# An antibody Fv against a yippee-like protein

The binder covers a patch of loops and short strands, edged by helices, on a yippee-like protein from the smut fungus family Ustilaginaceae. Every complex here is a model, and every binding outcome is a prediction drawn from those models.

The target sequence is: MSSVSSPASSSSSNWSSIPPSSSCAAPIVSMLDWLPESAPRYVCADCGTHLALQDELISKSFSGRDGKAYLFSSTLNTTLGAKEDRHLLTGIHTVCDLACKGCAKTLGWYYCKAWDSSQKYKEGKSIMEKVNLTKVNAW

The starting Fv is: VH: QVQLKESGPGLVAPSQSLSITCTVSGFSLTDYFVNWVRQPPGKGLEWLGMIITEGITFYNSALKSRLSISKDNSKSQVFLKMNSLHTDDTARYYCARLTRDSLDYWGQGTTLTVSS VL: DIQMTQSPASLSASVGETVTITCRASGNIKNSVAWYQQKQGKSPQLLVYYASKLADGVPSRFSGSGSGTQYSLKINSLQPEDFGSYYCQHHSGGRWTFGGGTKLEIK

Computed backbone of the complex, before any changes:
């Protein structure tokens, strides 16, 4: 059975239509994408928002603030926040906070720029800390 | 140089609406999330809601039906509106900048009194 | 929904003493805790984020610790400027929760 989701609205218990809010803000669910239920994926540990296909995982060999962090080639339902330059042994990197669109939780960071040419493979890629992820197998 | 400043009406009658403006400087609203927090006299802090860089909003569930947060990036302003005011809404209202799930800069706050 | 229970609600101490304030979460919050200081008549100021990391400019006599459901703010060698109120804070699932606060008064 094919499943189709419309982000235009949502319901209290099903992915269906929900009236638009009378406030100036759009309903949060209508602004999120989702992955097919058959796709192995990572979701936000706090709110369940779909964040990445498991196939987008490049490396588990990074470190976050208190543990492992995972490098992804792309993510979805994420947004960028606070920017900083980070001085690493491999040179200066400009990074932005990466946050979940579903709950605004900081997940990790996004590599905006790597100043050393040997590190440019990180540009456009995202780190998400393992503690912020729940792995979901499709089956 | 990071600064946030709230401005609001000061005194409002019950059942009317509140509108408070947070004007920010030293950072861009396209790069940072902003939260609203209130503090009734002699009481603790209560989170009201937030707006992220893309304009998506989140609200305290107990107050959601009465709250609206919006922003104007070009004016560096964030707006809080609250309808159907009660005397229990009397409080100091703060806006604060979010970084890494914490509020690193706060405005001075503005006091709202809801009184007949 | 995670609830944060902060204790004690008030605390008297002398300059030079060491005090500890605690927050207990109703579930595992994985170090997602911040601590704020609010001096009388002033806005809150961030002291500690991510359980144990000091915010810029915060004196090293402040420290945060804990794991799982229980977290603490410790203030060594209290100074006159440390008296005021302290709040813990957690964010999970689109909800922001402050502890009830601790008023730290000079003895």
């Amino acid at each position: 059975m094919s499943s189709v989701s419309s982000p235009a609205s949502s319901s209290s218990s099903n992915w269906s239509s929900i009236p638009p809010s009378s406030s100036c803000a759009a309903p949060i669910v209508s602004m999120l994408d989702w992955l097919p239920e058959s796709a192995p994926r990572y979701v936000c540990a706090d709110c369940g928002t779909h964040l990445a296909l498991q196939d987008e995982l490049i490396s588990k060999s990074f470190s976050g603030r208190d543990g492992k962090a995972y490098l992804f080639s792309s993510t979805l339902n994420t947004t960028l926040g606070a920017k900083e330059d980070r001085h690493l042994l491999t040179g200066i990197h400009t990074v932005c906070d990466l946050a979940c669109k579903g709950c605004a939780k900081t997940l990790g960071w996004y590599y905006c720029k790597a100043w050393d040419s040997s590190q440019k493979y990180k540009e456009g890629k995202s780190i998400m800390e393992k503690v912020n992820l729940t792995k979901v197998n499709a089956w | 140089q990071v600064q946030l400043k709230e401005s609001g009406p000061g005194l409002v009658a019950p059942s009317q609406s509140l509108s408070i403006t947070c004007t920010v400087s030293g950072f861009s609203l396209t790069d940072y999330f902003v939260n609203w927090v209130r503090q009734p006299p002699g009481k603790g802090l209560e989170w009201l809601g937030m707006i992220i860089t893309e304009g998506i909003t989140f609200y305290n569930s107990a107050l959601k039906s009465r709250l609206s947060i919006s922003k104007d990036n070009s004016k560096s302003q964030v707006f809080l509106k609250m309808n159907s005011l009660h005397t229990d809404d009397t409080a100091r209202y703060y806006c604060a900048r979010l970084t890494r799930d914490s509020l690193d800069y706060w405005g001075q706050g503005t006091t709202l009194t809801v009184s007949s | 929904d995670i609830q944060m229970t902060q204790s004690p609600a008030s605390l008297s101490a002398s300059v030079g003493e060491t005090v500890t304030i605690t927050c207990r979460a109703s579930g595992n919050i994985k170090n997602s805790v911040a601590w704020y200081q609010q001096k009388q008549g002033k806005s809150p100021q961030l002291l500690v984020y991510y359980a144990s990391k000091l915010a810029d400019g915060v004196p090293s006599r402040f420290s945060g610790s804990g794991s799982g459901t229980q977290y603490s703010l410790k203030i060594n060698s209290l100074q006159p400027e440390d008296f005021g109120s302290y709040y813990c804070q957690h964010h999970s699932g689109g909800r922001w929760t402050f502890g009830g606060g601790t008023k730290l008064e000079i003895k």

Binder residues carry HC or LC for the heavy or light chain, and unprefixed residues are the target's. Numbering runs sequentially along each chain, without an antibody scheme. Each round edits the baseline, the best design up to that point.

## The T79 strand and the C100 to A104 stretch

What happens when leucine replaces two hydrophobic side chains, in HC F33L + HC I56L? The variant scores level with the baseline, which stays. HC F33 in CDR-H1 lay against T79 and A99, whereas leucine only grazes A104. In CDR-H2, HC L56 keeps I28 but trades M31 and K101 for G102. The binder resettles, and contacts gained elsewhere may offset its lost hydrogen bonds to T79.

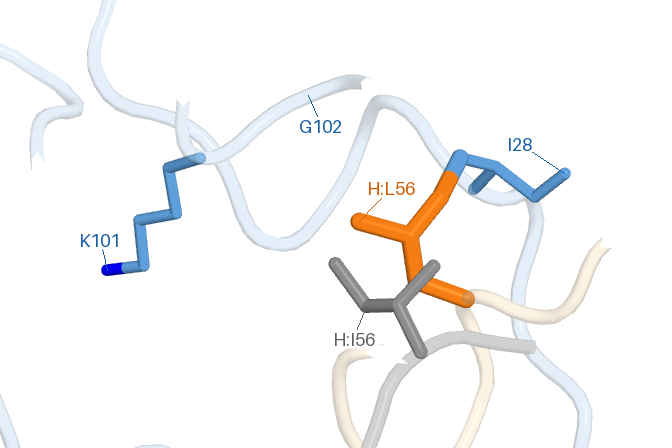
HC I56L near I28, K101 and G102, with the old side chain in gray, the new in orange and target residues in blue. Throughout, dashed lines are the polar contacts of just the one model drawn; the description keeps to bonds found in a majority of the models.

How does HC I52D + LC S92P + LC G93I fare? It scores far below the baseline. The original residues made only faint contacts, HC I52 with T79 and A104, and the CDR-L3 pair around D46. The variant cannot be placed reliably, so any cause is conjecture: aspartate may be poorly solvated there, or proline and isoleucine may constrain the loop.

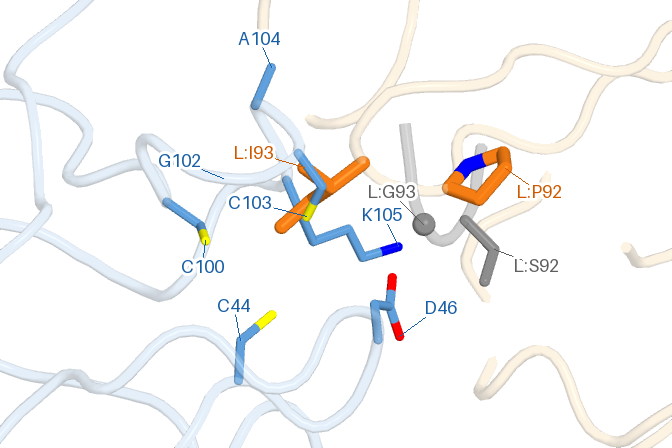
LC S92P + LC G93I, overlaid on the baseline pose near D46 and C103.

What about HC D31G + HC F33Y + HC I52Y + LC R95T? This scores above the baseline and replaces it. HC Y52 reaches farther than isoleucine, lying against C100, K101 and A104 and hydrogen bonding to T79 and the C100 backbone. HC Y33 gives up the old phenylalanine's contacts, HC G31 merely brushes G81, and LC 95 stays clear of the target. A ring with a hydroxyl plausibly suits position 52, though the edits share the credit.

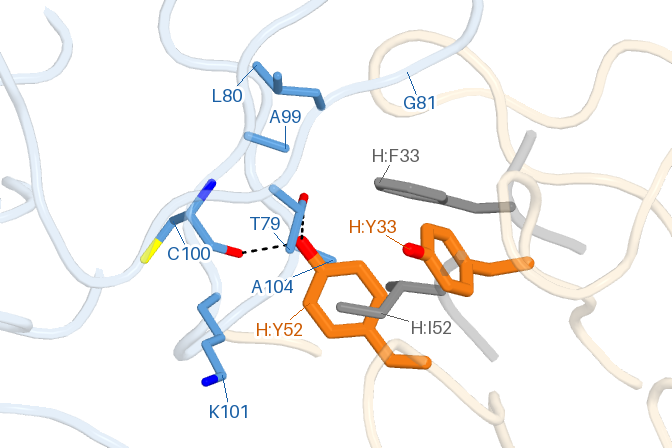
HC I52Y + HC F33Y beside T79, C100, K101 and A104.

## Around D46, R65 and CDR-H2

Where does HC T53N + LC Y50L + LC G93R land? Above the baseline, so these edits carry forward. LC R93 engages D46, which glycine hardly reached, through close contact and hydrogen bonds involving the backbones. LC L50 keeps R65 but releases D66, and HC N53 leaves T79 and K101. As the binder moves, HC G31 forms a backbone hydrogen bond with A82, and HC Y52 switches its hydrogen bonding to the L80 backbone. The added backbone pairing may explain the gain.

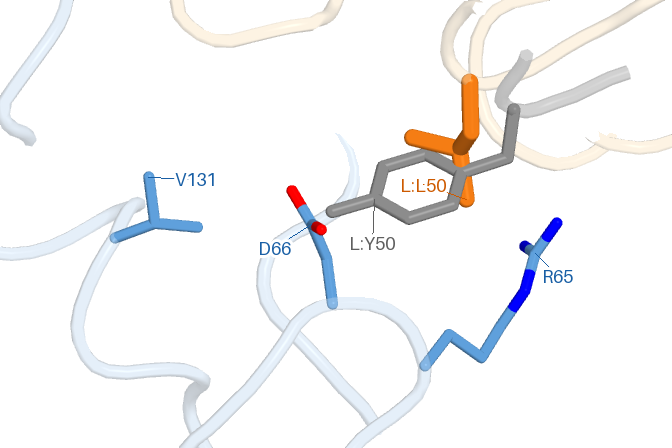
LC Y50L next to R65 and D66.

Can isoleucine stand in for two CDR-H2 rings, as in HC Y52I + HC F58I? The result falls far below the baseline. HC Y52 had rested on T79 while bonding to L80, and HC F58 had covered I28, G102 and C103. No dependable pose emerges. Isoleucine offers neither a flat face nor a hydroxyl, although the starting design did accommodate it at 52.

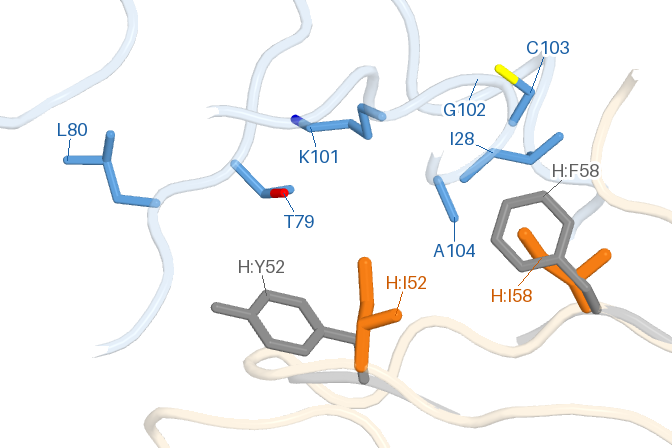
HC Y52I + HC F58I, overlaid on the baseline pose near T79, L80, G102 and C103.

What comes of two smaller side chains, HC E54D + LC W96I? The pair scores above the baseline and takes its place. Either acid at HC 54 just skims M31, and neither residue at LC 96 holds a target contact. Elsewhere, LC N31 regains a hydrogen bond to D66 while LC S92 loses one to D46. The contacts do not explain the improvement.

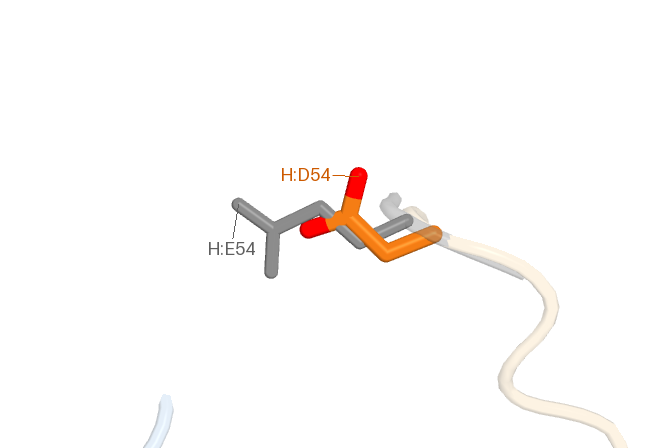
HC E54D, with no target residue near enough to draw.

How does the design respond to HC Y32F + HC I56F + LC Y49R? It drops far below the baseline. HC F32 still meets A82, but HC F56 loses I28 and retains only K101. In the framework, LC R49 puts a positive charge near R65, which tyrosine only brushed. Repulsion may contribute to the accompanying shift, in which the bond from HC G31 to A82 disappears.

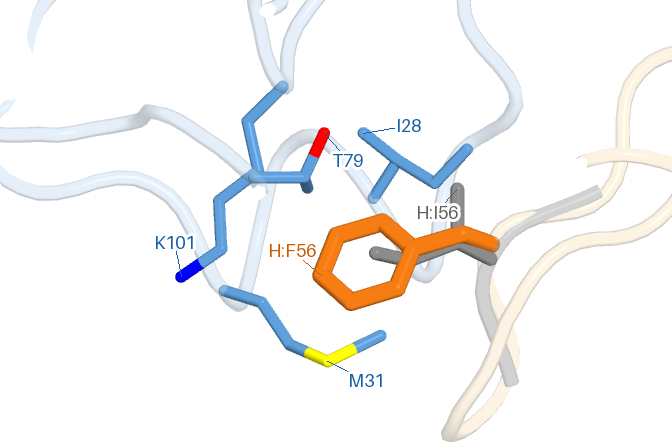
HC I56F near I28, M31, T79 and K101.

And the conservative pair HC T57S + LC S92N? It scores far below the baseline. HC 57 has no lasting contact before or after, and LC N92 loses only a faint touch on D46. The effect seems indirect: the binder moves, breaking the backbone hydrogen bonds from HC G31 to A82 and from LC H91 to K105.

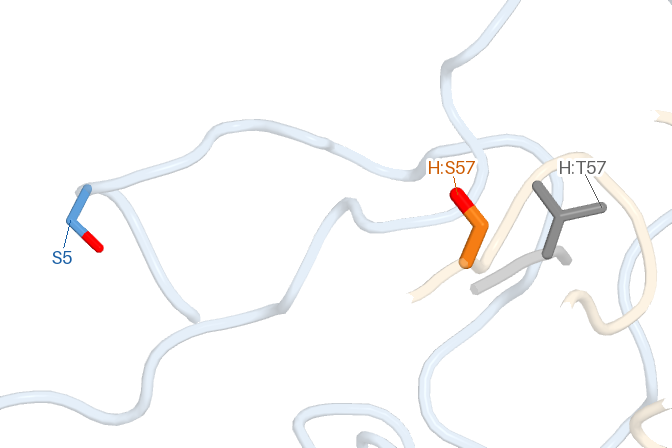
HC T57S with the target's S5.

What follows from HC F58I + HC Y59V + LC L50V + LC S92G? The variant ends far below the baseline. HC F58 had spanned G102, C103 and A104, while isoleucine hardly reaches even I28. LC V50 keeps R65 but drops D66, which leucine had recovered. Positions HC 59 and LC 92 show little change in contact. HC Y52 leaves L80 for K101, and LC G94 loses its backbone bond to C103, suggesting a poorer fit along this loop.

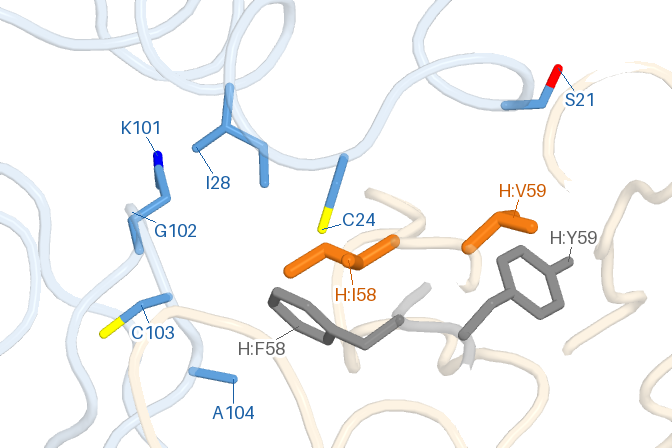
HC F58I + HC Y59V near I28, G102, C103 and A104.

## The faces around A82, A104 and T106

What do added charges bring, in HC Y32E + HC Y33E + LC H90K? A score far below the baseline. The CDR-H1 tyrosines had leaned on A82 and A104, and LC H90 had grazed K105. The model finds no trustworthy placement. Alanine side chains give glutamate nothing to pair with, and lysine could repel K105, so either may be responsible.

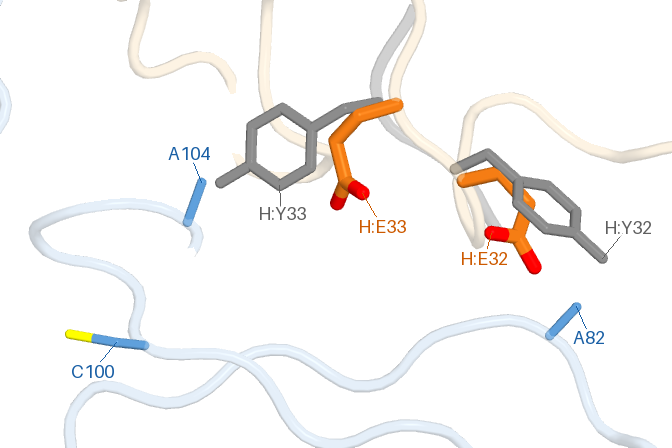
HC Y32E + HC Y33E, overlaid on the baseline pose near A82, C100 and A104.

How does HC Y52L + HC T57P compare? It comes in far below the baseline. Leucine touches A104 in place of T79 and cannot make the tyrosine's hydrogen bond to L80. HC N53 takes up an L80 bond, evidently without rescuing the design. Proline, like threonine, stays off the target, but it may reshape CDR-H2, where HC I56 loses K101.

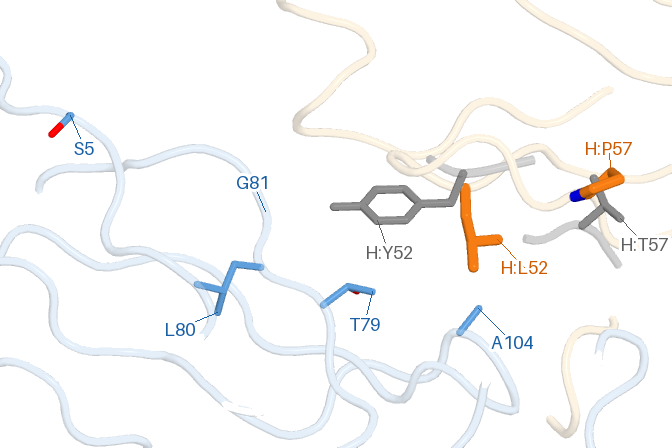
HC Y52L + HC T57P with T79, L80 and A104.

What is the effect of HC R100P + LC L50Y? The design scores far below the baseline. HC R100 in CDR-H3 had formed salt bridges with E84 and D97, despite the nearby R65 and R86. Proline cannot do this, and the variant's pose is uncertain. Since tyrosine at LC 50 sat against R65 and D66 in earlier baselines, much as leucine does, the proline is the likelier cause.

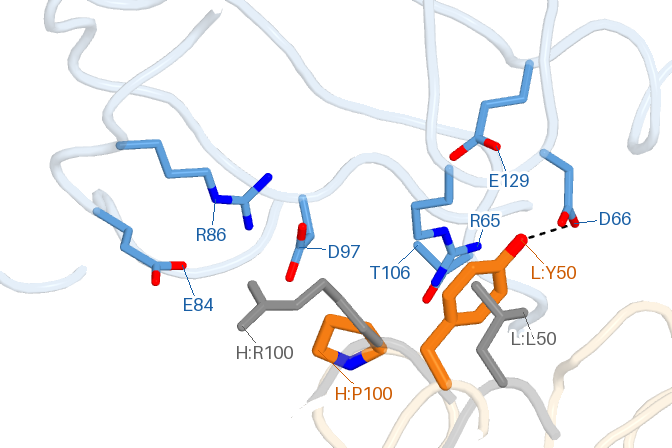
HC R100P + LC L50Y among R65, D66, E84 and D97.

Can neutral polar residues serve, in HC F58Y + HC R100N + HC D101N? This scores far below the baseline. Asparagine is too short and uncharged to reproduce the arginine's salt bridges. HC D101 had lain by the positive K105 and hydrogen bonded to T106, while HC Y58 adds a hydroxyl to the ring over G102 to A104. With no reliable pose, lost charge pairing remains an inference.

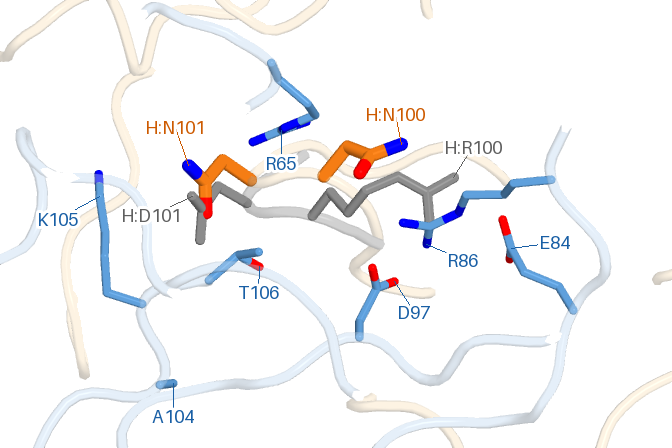
HC R100N + HC D101N, overlaid on the baseline pose near E84, D97, K105 and T106.

## CDR-L1, CDR-L3 and the heavy-chain rings

Where does HC Y32R + HC F58I + LC S32T + LC S92D leave the design? Far below the baseline. The edits remove the rings over A82 and G102 to A104, add a methyl where LC S32 hydrogen bonds to K105, and place an acid near D46. Any of these could hurt, and the variant's placement is too uncertain to separate them.

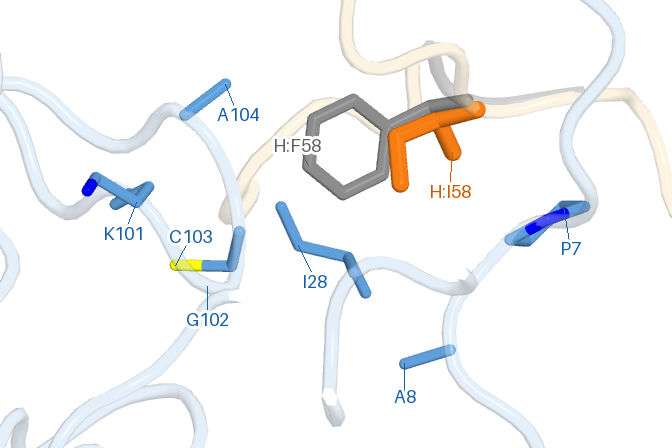
HC F58I, overlaid on the baseline pose near G102, C103 and A104.

How about HC Y33T + HC D54S + HC F58Y + LC N31F? This too scores far below the baseline. Threonine shrinks the side chain that met A104, and phenylalanine cannot supply the hydrogen bond from LC N31 to D66. HC D54 had only skimmed M31, and the ring at HC 58 again gains a hydroxyl. No convincing complex is modelled, so the cause stays open.

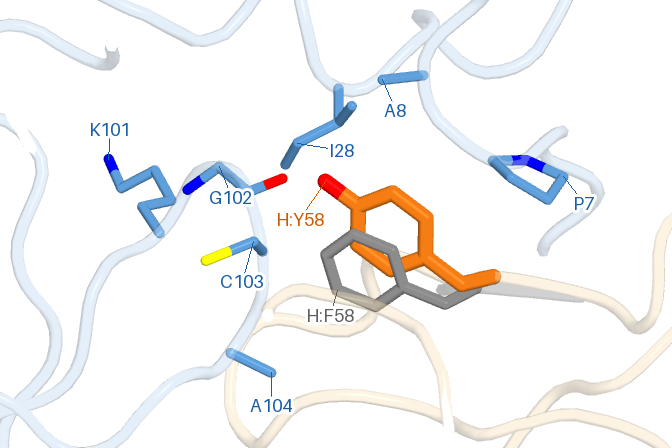
HC F58Y, overlaid on the baseline pose near I28, G102, C103 and A104.

What results from HC Y52H + LC Y49R + LC R93Q? A score far below the baseline. LC Q93 preserves the arginine's contacts with D46, which suggests they do not require a positive charge. HC H52, however, only grazes T79 and loses L80, and LC R49 again approaches R65. In the shifted complex, HC D101 loses its contact with the T106 side chain.

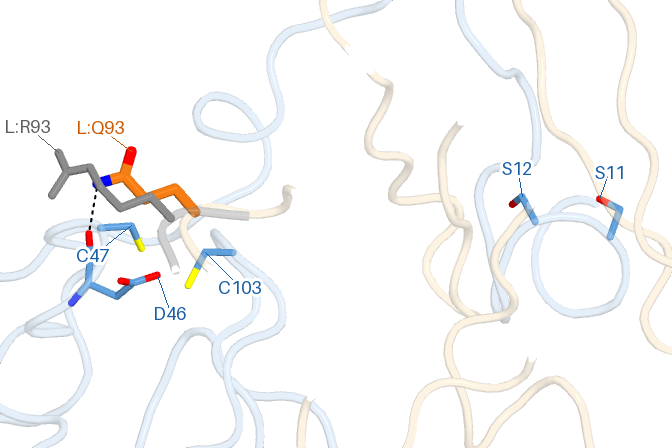
LC R93Q beside D46, C47 and C103.

## The whole interface

The best design comes from the sixth round and scores far above the start, with a confidently predicted interface. It carries HC D31G + HC F33Y + HC I52Y + HC T53N + HC E54D and LC Y50L + LC G93R + LC R95T + LC W96I.

Its sequence is: VH: QVQLKESGPGLVAPSQSLSITCTVSGFSLTGYYVNWVRQPPGKGLEWLGMIYNDGITFYNSALKSRLSISKDNSKSQVFLKMNSLHTDDTARYYCARLTRDSLDYWGQGTTLTVSS VL: DIQMTQSPASLSASVGETVTITCRASGNIKNSVAWYQQKQGKSPQLLVYLASKLADGVPSRFSGSGSGTQYSLKINSLQPEDFGSYYCQHHSRGTITFGGGTKLEIK

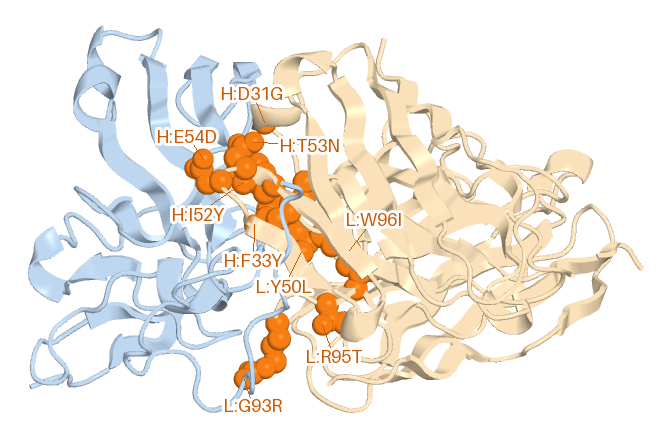
The final complex, with the target pale blue, the binder pale orange and side chains that differ from the start as orange spheres.

Because the edits always came in groups, preferences at single positions are inferred. The predictions favor aromatic faces over the target's small residues: tyrosines at HC 32 and HC 33 against A82 and A104, and phenylalanine at HC 58 across G102 to A104. They favor tyrosine at HC 52, reaching T79 and the L80 backbone, with an aliphatic HC 56 against I28 and K101.

On the polar side, they favor arginine at HC 100 for E84 and D97, aspartate at HC 101 for K105 and T106, and small hydrogen-bonding side chains at LC 31 and LC 32 for D66 and K105. The models also pair HC G31 with the A82 backbone, and CDR-L3 with D46, C103 and K105, largely through backbone hydrogen bonds.

The predictions disfavor charges on the alanine-facing positions, a new arginine beside R65, and replacement of HC Y52, HC F58 or the charged CDR-H3 pair. Even marginal positions need care, since every variant that altered LC S92 scores far below its baseline.